Scientist: A leucine sits in a loop of our target, a polyketide cyclase from Paracoccus, with both helices of an 86-residue minibinder lying near it.

The target sequence is: MPAATPLAMIPGREDRAMSLIRDFWTAMNGNEWAAVAEHFLTDDFVGIWPQTGEIFRGREAFVAANASLAGQHGWLFEVMRVVTEGDHAASDVRVMQRDLHMIARAASFHDIRDGKICKQVEFWSYPNSIPEWRRGVLESDPNLAKF

The starting binder is: GFEAEKQARIKELKEEIAELKALRGKVLALLHAELKGLQDERARNGATDKINLDIAAKKMIIEMVESNPDSEINHLEIELERVQKL

Computed backbone of the complex, before any changes:
Amino acid sequence: MPAATPLAMIPGREDRAMSLIRDFWTAMNGNEWAAVAEHFLTDDFVGIWPQTGEIFRGREAFVAANASLAGQHGWLFEVMRVVTEGDHAASDVRVMQRDLHMIARAASFHDIRDGKICKQVEFWSYPNSIPEWRRGVLESDPNLAKF
Amino acid sequence: GFEAEKQARIKELKEEIAELKALRGKVLALLHAELKGLQDERARNGATDKINLDIAAKKMIIEMVESNPDSEINHLEIELERVQKL
């Protein structure tokens, strides 16, 4: 018999949430939106972009939005951080379209039910210039500012 | 020496900025051509939910590239200004 498994090696609710969200973003890199939706989202999934007030209800809305935004250039996703608490998670993800020299960051908050994502609130951000009124007030470094 | 290192850094920054500006210009030209293609398709074949969404998405991407200064260029311009004053 192997030695007893330490408690930290037995998956708990946060470990399952962590794995789910990391696997979700890994799968997003395939840009196969219908497969991602089927595997990772509940059929009553709701996505929200608070910045515009847009709501995408269900898997089909998720697929349509991502397909149109990706277009012929596609998206690449790099997870910077995931944190979990119970059946909730937040993820910080770099989003890139290399062909367009475009980098964005998505801060997403996920609700999880039955091993799938049932709600996602997502904020998009992208690089901005330092406003003129505070230029030079704080230290800045182009290498640290790379998004 | 110090002055030679300073001038080398200035040259490097200017080249990097110029390269990024040129790339941004090429990207915007590509995106505008793609948008025009979608708009022409809609005019020829009629509006559908798909073509309308594709046009809206392309406009959003163009707005992101046009209306927000490229942060990388901005930060390099700030660093160039700093180095020039050394």

Colleague: That leucine is target L100, which the binder's first helix meets with V27 and L31. The second helix runs from target A64, S68 and L69, past M102, to the loop spanning Y126 to R135. All structures and binding effects here come from computation, with no measurement behind them. Each step is compared with the parent, the best design up to that point.

Scientist: Take the replacement N68E. Binder N68, in the second helix, only grazes target Y126, P127 and N128. What happens?

Colleague: It underperforms in silico and is dropped. The variant has no reliable placement on the target. Perhaps a longer, charged side chain suits this spot less than a compact amide.

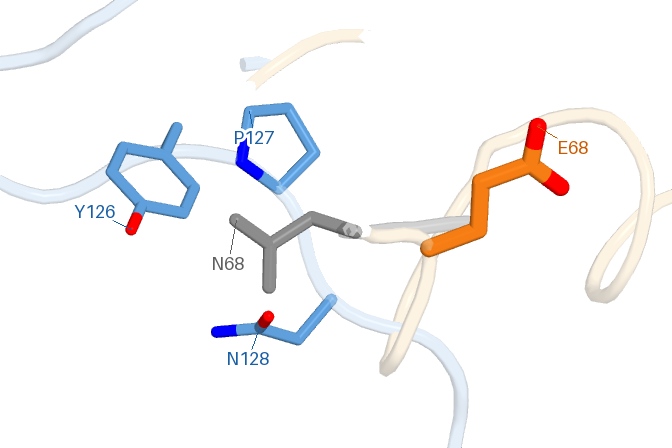
N68E overlaid on the parent's pose near target Y126, P127 and N128, with the old side chain gray, the new one orange and target residues blue. Dashes in these pictures mark polar contacts in a single prediction; the text goes by what most predictions agree on, which may be fewer bonds.

Scientist: What about A57V+N68S? Binder A57, also in the second helix, rests against target S68 and L69, and N68 has those same light contacts.

Colleague: The pair underperforms in silico, so the parent stands. Again the pose is uncertain. Valine may crowd the target helix, or serine may lack asparagine's reach, but the two effects can't be separated.

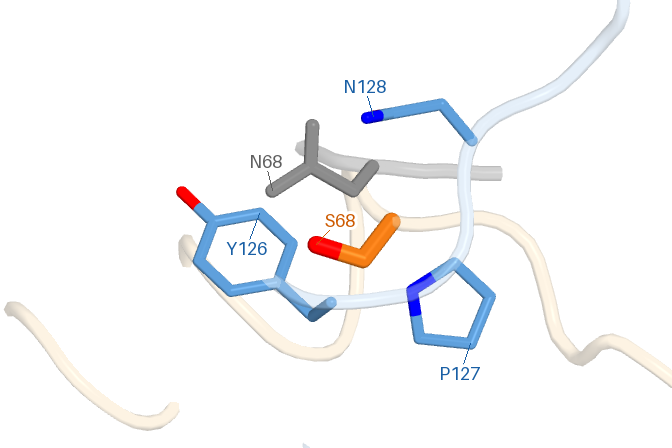
N68S overlaid on the parent's pose beside target Y126, P127 and N128.

Scientist: And V27I+N74Q? Binder V27 leans on target L100, while N74, in the second helix, hydrogen-bonds to target S129.

Colleague: This step outperforms the parent in silico, and both replacements carry forward. I27 stays on L100. Q74 lies against S129 and I130 and hydrogen-bonds to the I130 backbone. Each side chain gains a carbon, and either could be improving the fit.

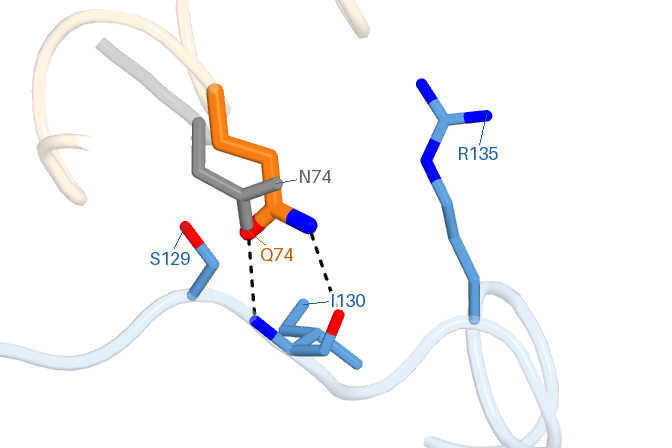
N74Q with target S129, I130 and R135.

Scientist: Consider A57V+E72Y. Binder A57 touches target S68 and L69, and E72, in the second helix, hydrogen-bonds to target H101.

Colleague: It underperforms in silico by a wide margin and is discarded. No dependable pose emerges. Valine at 57 is now common to two setbacks, though never alone, and giving up glutamate's bond to the histidine may also be costly.

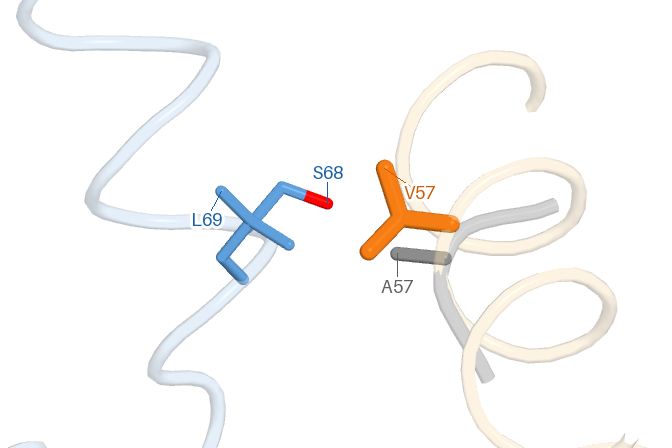
A57V beside target S68 and L69.

Scientist: How does P69F fare? Binder P69, in the second helix, has no consistent contact with the target.

Colleague: It outperforms in silico and becomes the parent. F69 settles against target H101. An aromatic ring is a good partner for histidine, which probably explains the gain, although removing proline may also relax the backbone.

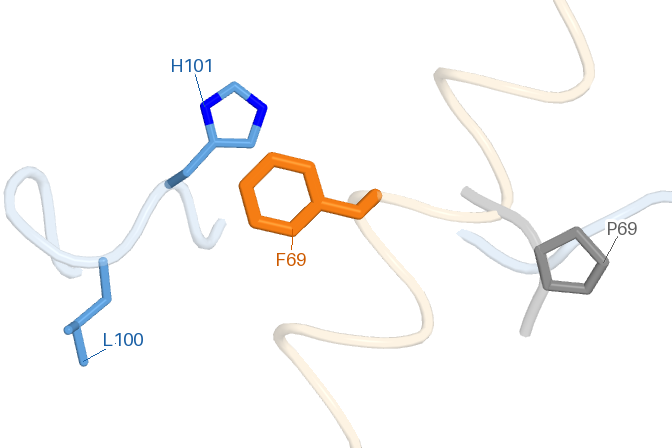
P69F near target L100 and H101, with the old binder overlaid on the new pose.

Scientist: Suppose we go back with Q74N. Binder Q74 contacts target S129 and I130 and bonds to the latter's backbone.

Colleague: The reversal underperforms in silico, so glutamine stays. N74 touches only S129, and a new contact between binder H75 and target A145 doesn't compensate. This isolates position 74 and suggests that the amide needs glutamine's length to reach I130.

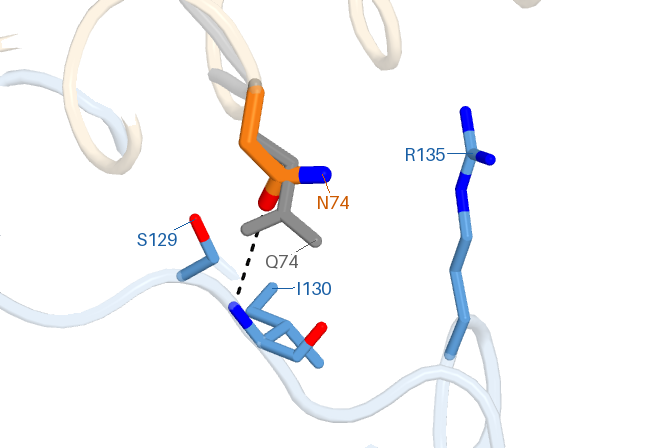
Q74N with target S129, I130 and R135.

Scientist: What of L30M+D54K? Binder L30, in the first helix, brushes target H73 and L100. D54, in the second, hydrogen-bonds to target S68.

Colleague: The pair ties in silico and isn't adopted. M30 rests more firmly on H73 and binder V65 picks up target L100, while K54 only skims S68. Gains and losses may cancel, or none may matter much.

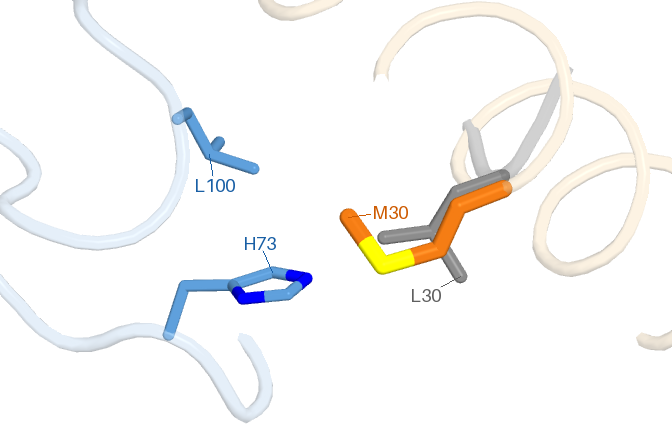
L30M beside target H73 and L100.

Scientist: Now F69K+E77A. Binder F69 sits against target H101, and E77, further along the second helix, lightly touches target R135.

Colleague: That underperforms sharply in silico, and we keep the parent. K69 makes only glancing contact with L100 and H101, A77 has no regular partner, and binder E72 loses its bond to H101. Losing the ring fits what P69F shows, but removing an acid near arginine could contribute.

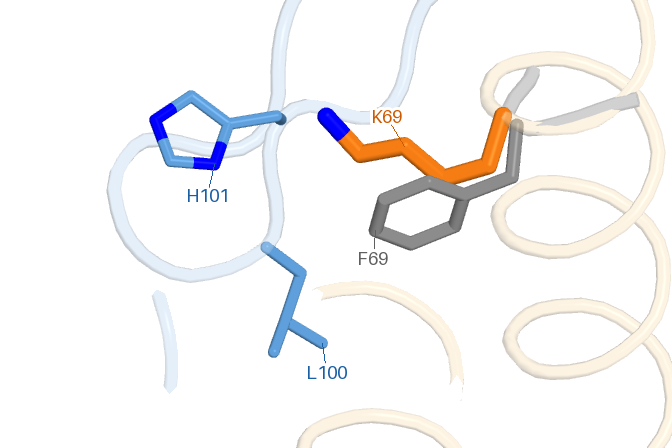
F69K near target L100 and H101, with the old binder overlaid on the new pose.

Scientist: And A56S+H75Q, both in the second helix? Binder A56 has no lasting target contact, and H75 lies against target P142.

Colleague: Together they outperform in silico, and both enter the parent. S56 still has no partner, Q75 keeps P142, and binder M60 now rests on target L69. Those contacts don't really explain the gain or show which replacement supplies it.

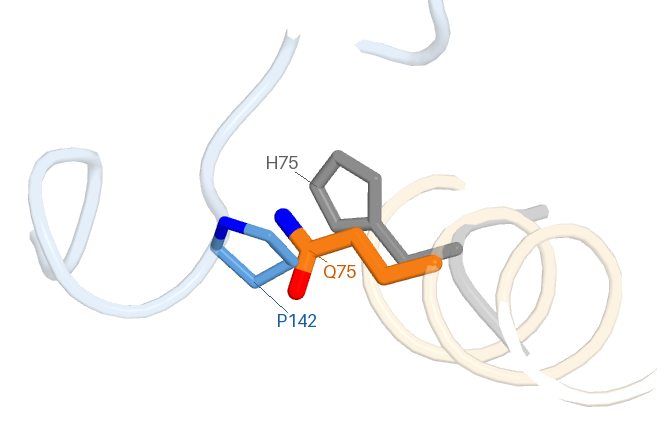
H75Q beside target P142.

Scientist: Take M60L+V65W, in the same helix. Binder M60 meets target L69, and V65 meets target M102.

Colleague: This step underperforms heavily in silico and is set aside. W65 reaches target Q97, D99, H101 and M102, and binder I78 gains target R135. But L60 nearly loses L69, binder I27 and L31 leave L100, and E34 no longer lies against target H73. The tryptophan may wedge the first helix away, though M60L could share the blame.

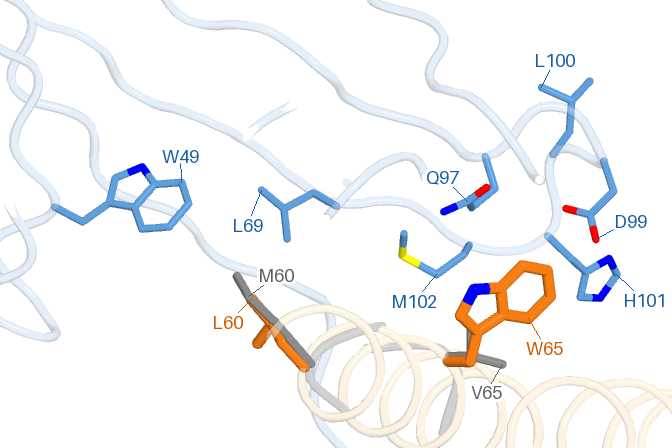
V65W+M60L among target W49, L69, Q97, D99, L100, H101 and M102.

Scientist: What does A47P do? Binder A47 is in the loop between the helices, with no regular target contact.

Colleague: It makes no real difference in silico, so alanine stays. P47 also sits clear of the target, and the loop apparently tolerates a stiffer residue.

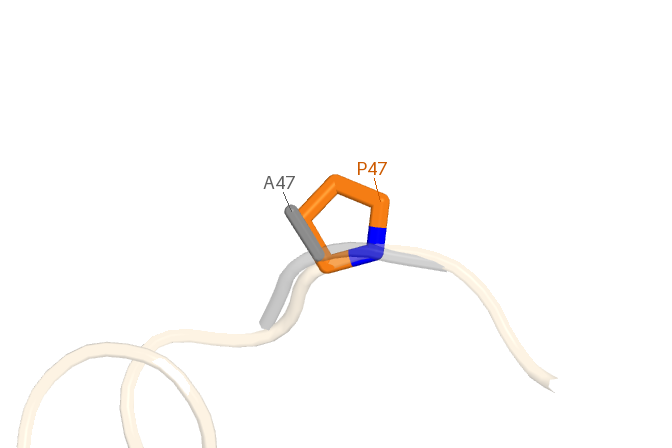
A47P, with no target residue close enough to draw.

Scientist: And A33G? Binder A33, in the first helix, has no consistent partner on the target.

Colleague: The variant comes out level in silico and isn't kept. G33 has no partner either. A hydrogen bond appears far away, between binder Q75 and target S140, without evident benefit.

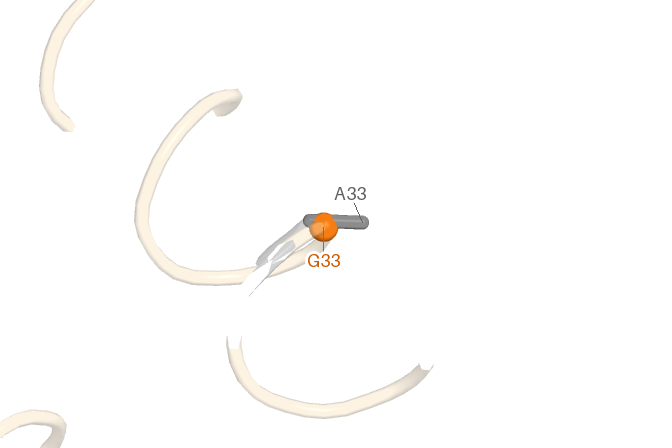
A33G, with no target residue near enough to show.

Scientist: Consider L23Y+E34Y, both in the first helix. Binder L23 touches target H101. E34 lies against target H73 and hydrogen-bonds to it and to Q72.

Colleague: It greatly underperforms in silico, leaving the parent in place. The binder can't be positioned with confidence. Tyrosine may be too bulky at 23, and at 34 it probably can't reproduce the carboxylate's bonds. Either could be enough.

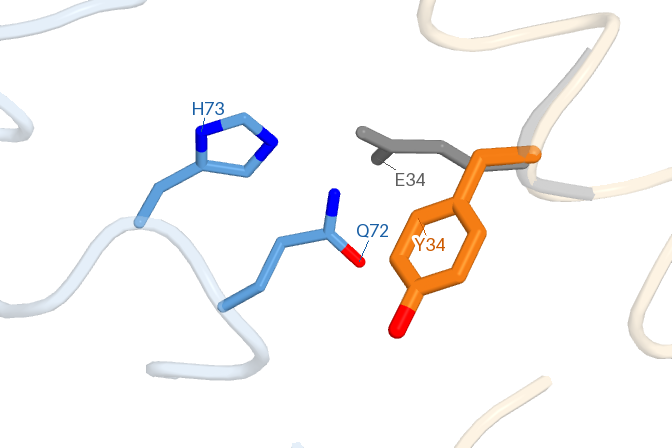
E34Y overlaid on the parent's pose beside target Q72 and H73.

Scientist: How about M64F+S67F, in the second helix? Binder M64 nestles against target M102, W124 and Y126. S67 touches Y126 and hydrogen-bonds to target N128 and the P127 backbone.

Colleague: The pair underperforms in silico and is rejected. F64 keeps methionine's partners and adds target A104, while F67 retains only Y126. Phenylalanine has no hydroxyl, so the lost bonds are a plausible cause, though the stiffer ring at 64 isn't cleared.

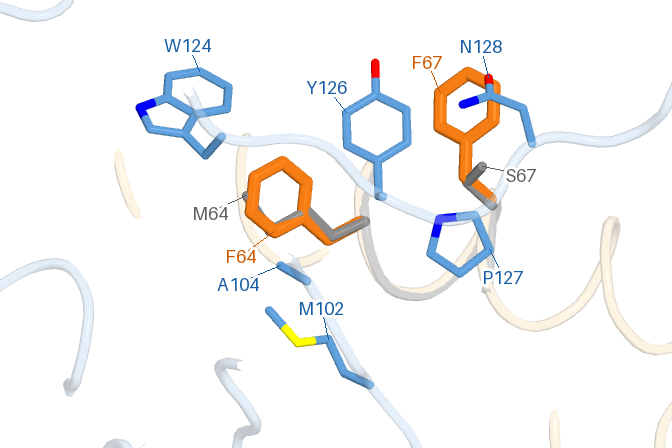
M64F+S67F among target M102, A104, W124, Y126, P127 and N128.

Scientist: What about K85A? Binder K85, at the end of the second helix, doesn't stay in touch with the target.

Colleague: It matches the parent in silico and isn't taken up. A85 is likewise uninvolved, so this charge seems unimportant to predicted binding.

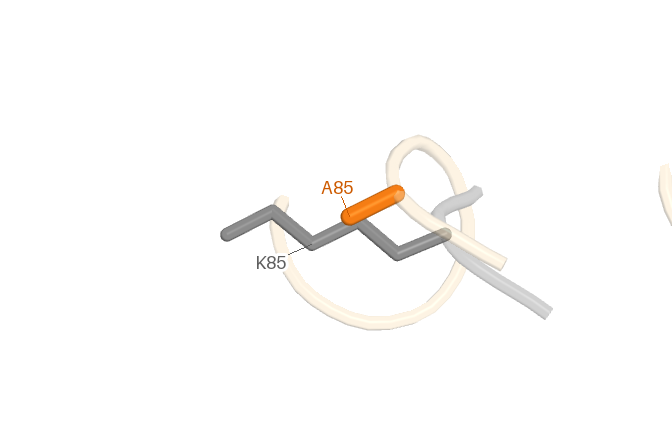
K85A, with no target residue within drawing range.

Scientist: Now D54M+S67Q. Binder D54 hydrogen-bonds to target S68, and S67 has its contact with Y126 and its bonds to P127 and N128.

Colleague: This one underperforms in silico, so neither replacement survives. M54 finds no stable partner, and Q67 keeps only Y126. Since the step containing D54K is neutral, suspicion leans toward 67. Glutamine and phenylalanine both lose the same bonds there, suggesting that serine's small size matters along with its polarity.

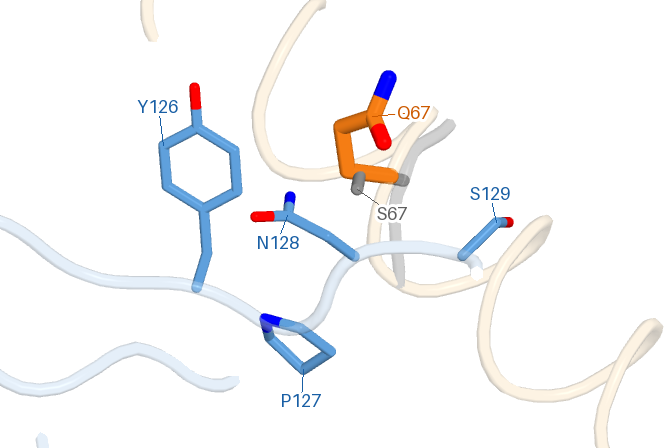
S67Q beside target Y126, P127, N128 and S129.

Scientist: And I27W+A57T? Binder I27 rests on target L100, and A57 on target S68 and L69.

Colleague: It underperforms badly in silico and goes no further. Neither new residue holds a target contact. Binder L23 also loses H101, and E34 loses its bond to Q72 and its packing against H73. Extra bulk at either position could be dislodging the binder. Threonine, like valine, branches close to the backbone, which may be awkward at 57.

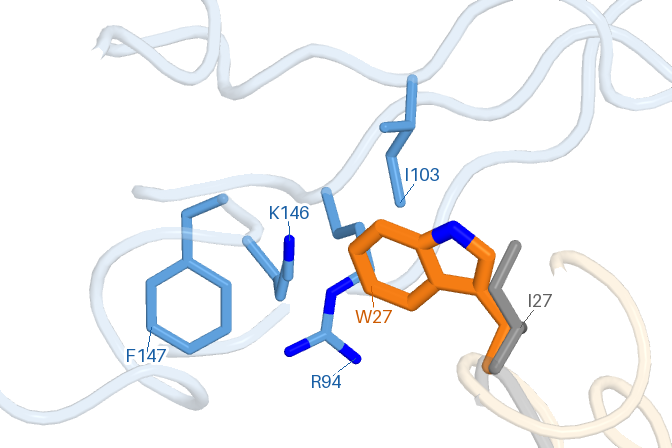
I27W with target R94, I103, K146 and F147, the old binder overlaid on the new pose.

Scientist: How does I78W go? Binder I78, late in the second helix, only brushes target I130 and R135.

Colleague: It draws even in silico, and isoleucine remains. W78 makes fuller contact with both residues. There seems to be room for a ring at this edge, but the added contact brings no predicted advantage.

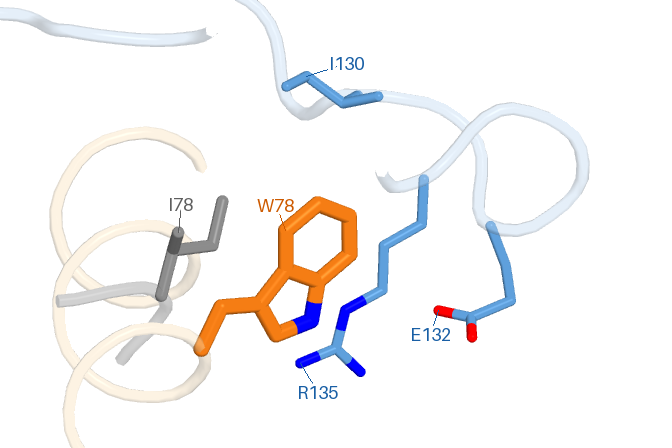
I78W beside target I130, E132 and R135.

Scientist: What about L53T? Binder L53, early in the second helix, lies against target A64 and S68.

Colleague: This single replacement underperforms in silico by a large margin and is dropped. The pose becomes unreliable. Threonine is shorter and more polar, so it probably can't cover that stretch of target helix as leucine does.

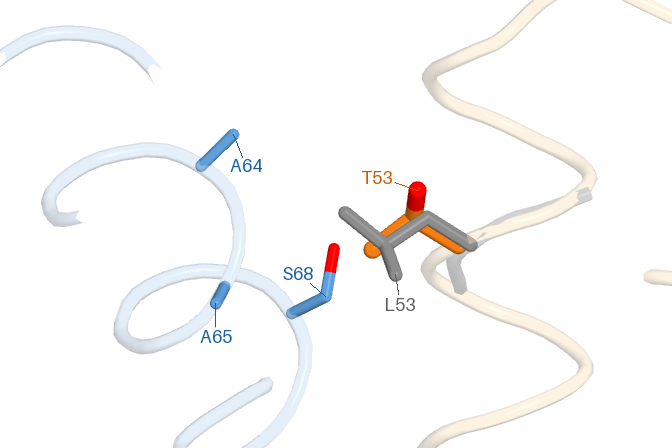
L53T overlaid on the parent's pose near target A64, A65 and S68.

Scientist: Which design is best overall?

Colleague: The one carrying V27I+A56S+P69F+N74Q+H75Q. It far outperforms the starting binder in silico, and its interface is predicted with confidence.

Its sequence is: GFEAEKQARIKELKEEIAELKALRGKILALLHAELKGLQDERARNGATDKINLDISAKKMIIEMVESNFDSEIQQLEIELERVQKL

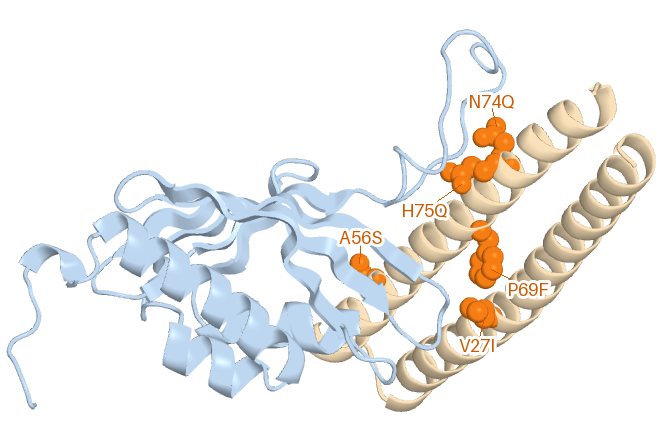
The final complex, with the target pale blue, the binder pale orange and side chains that differ from the start as orange spheres.

Scientist: So what does this target want from a binder?

Colleague: The predictions favor nonpolar side chains of well-matched size along the core of the interface. That means leucine at binder 53 and a small alanine at 57 against the target helix, with M60 on target L69 and I61 on target W75. Binder I27 and L31 cover target L100, while M64 and V65 meet target M102. Target H101 is best served by an aromatic ring at binder 69, accompanied by L23 and a hydrogen bond from E72.

Around that core, they favor polar groups with the appropriate reach. Binder E34 bonds to target Q72 and H73, and N68, in the best design, bonds to the backbone of target I103. Binder S67, S71 and Q74 bond along the target loop from P127 to I130. Beyond them, binder Q75 rests on target P142, and E81 forms a salt bridge with target R135.

Single replacements give the clearest support for L53, N68, F69 and Q74. The other preferences rest on paired changes or on contacts alone. With that caution, the predictions argue against tryptophan at 27 or 65, branching at 57, and trading the hydrogen bonds at 34, 67 or 72 for bulk. The changes tried at 33, 47, 78 and 85 offer little either way.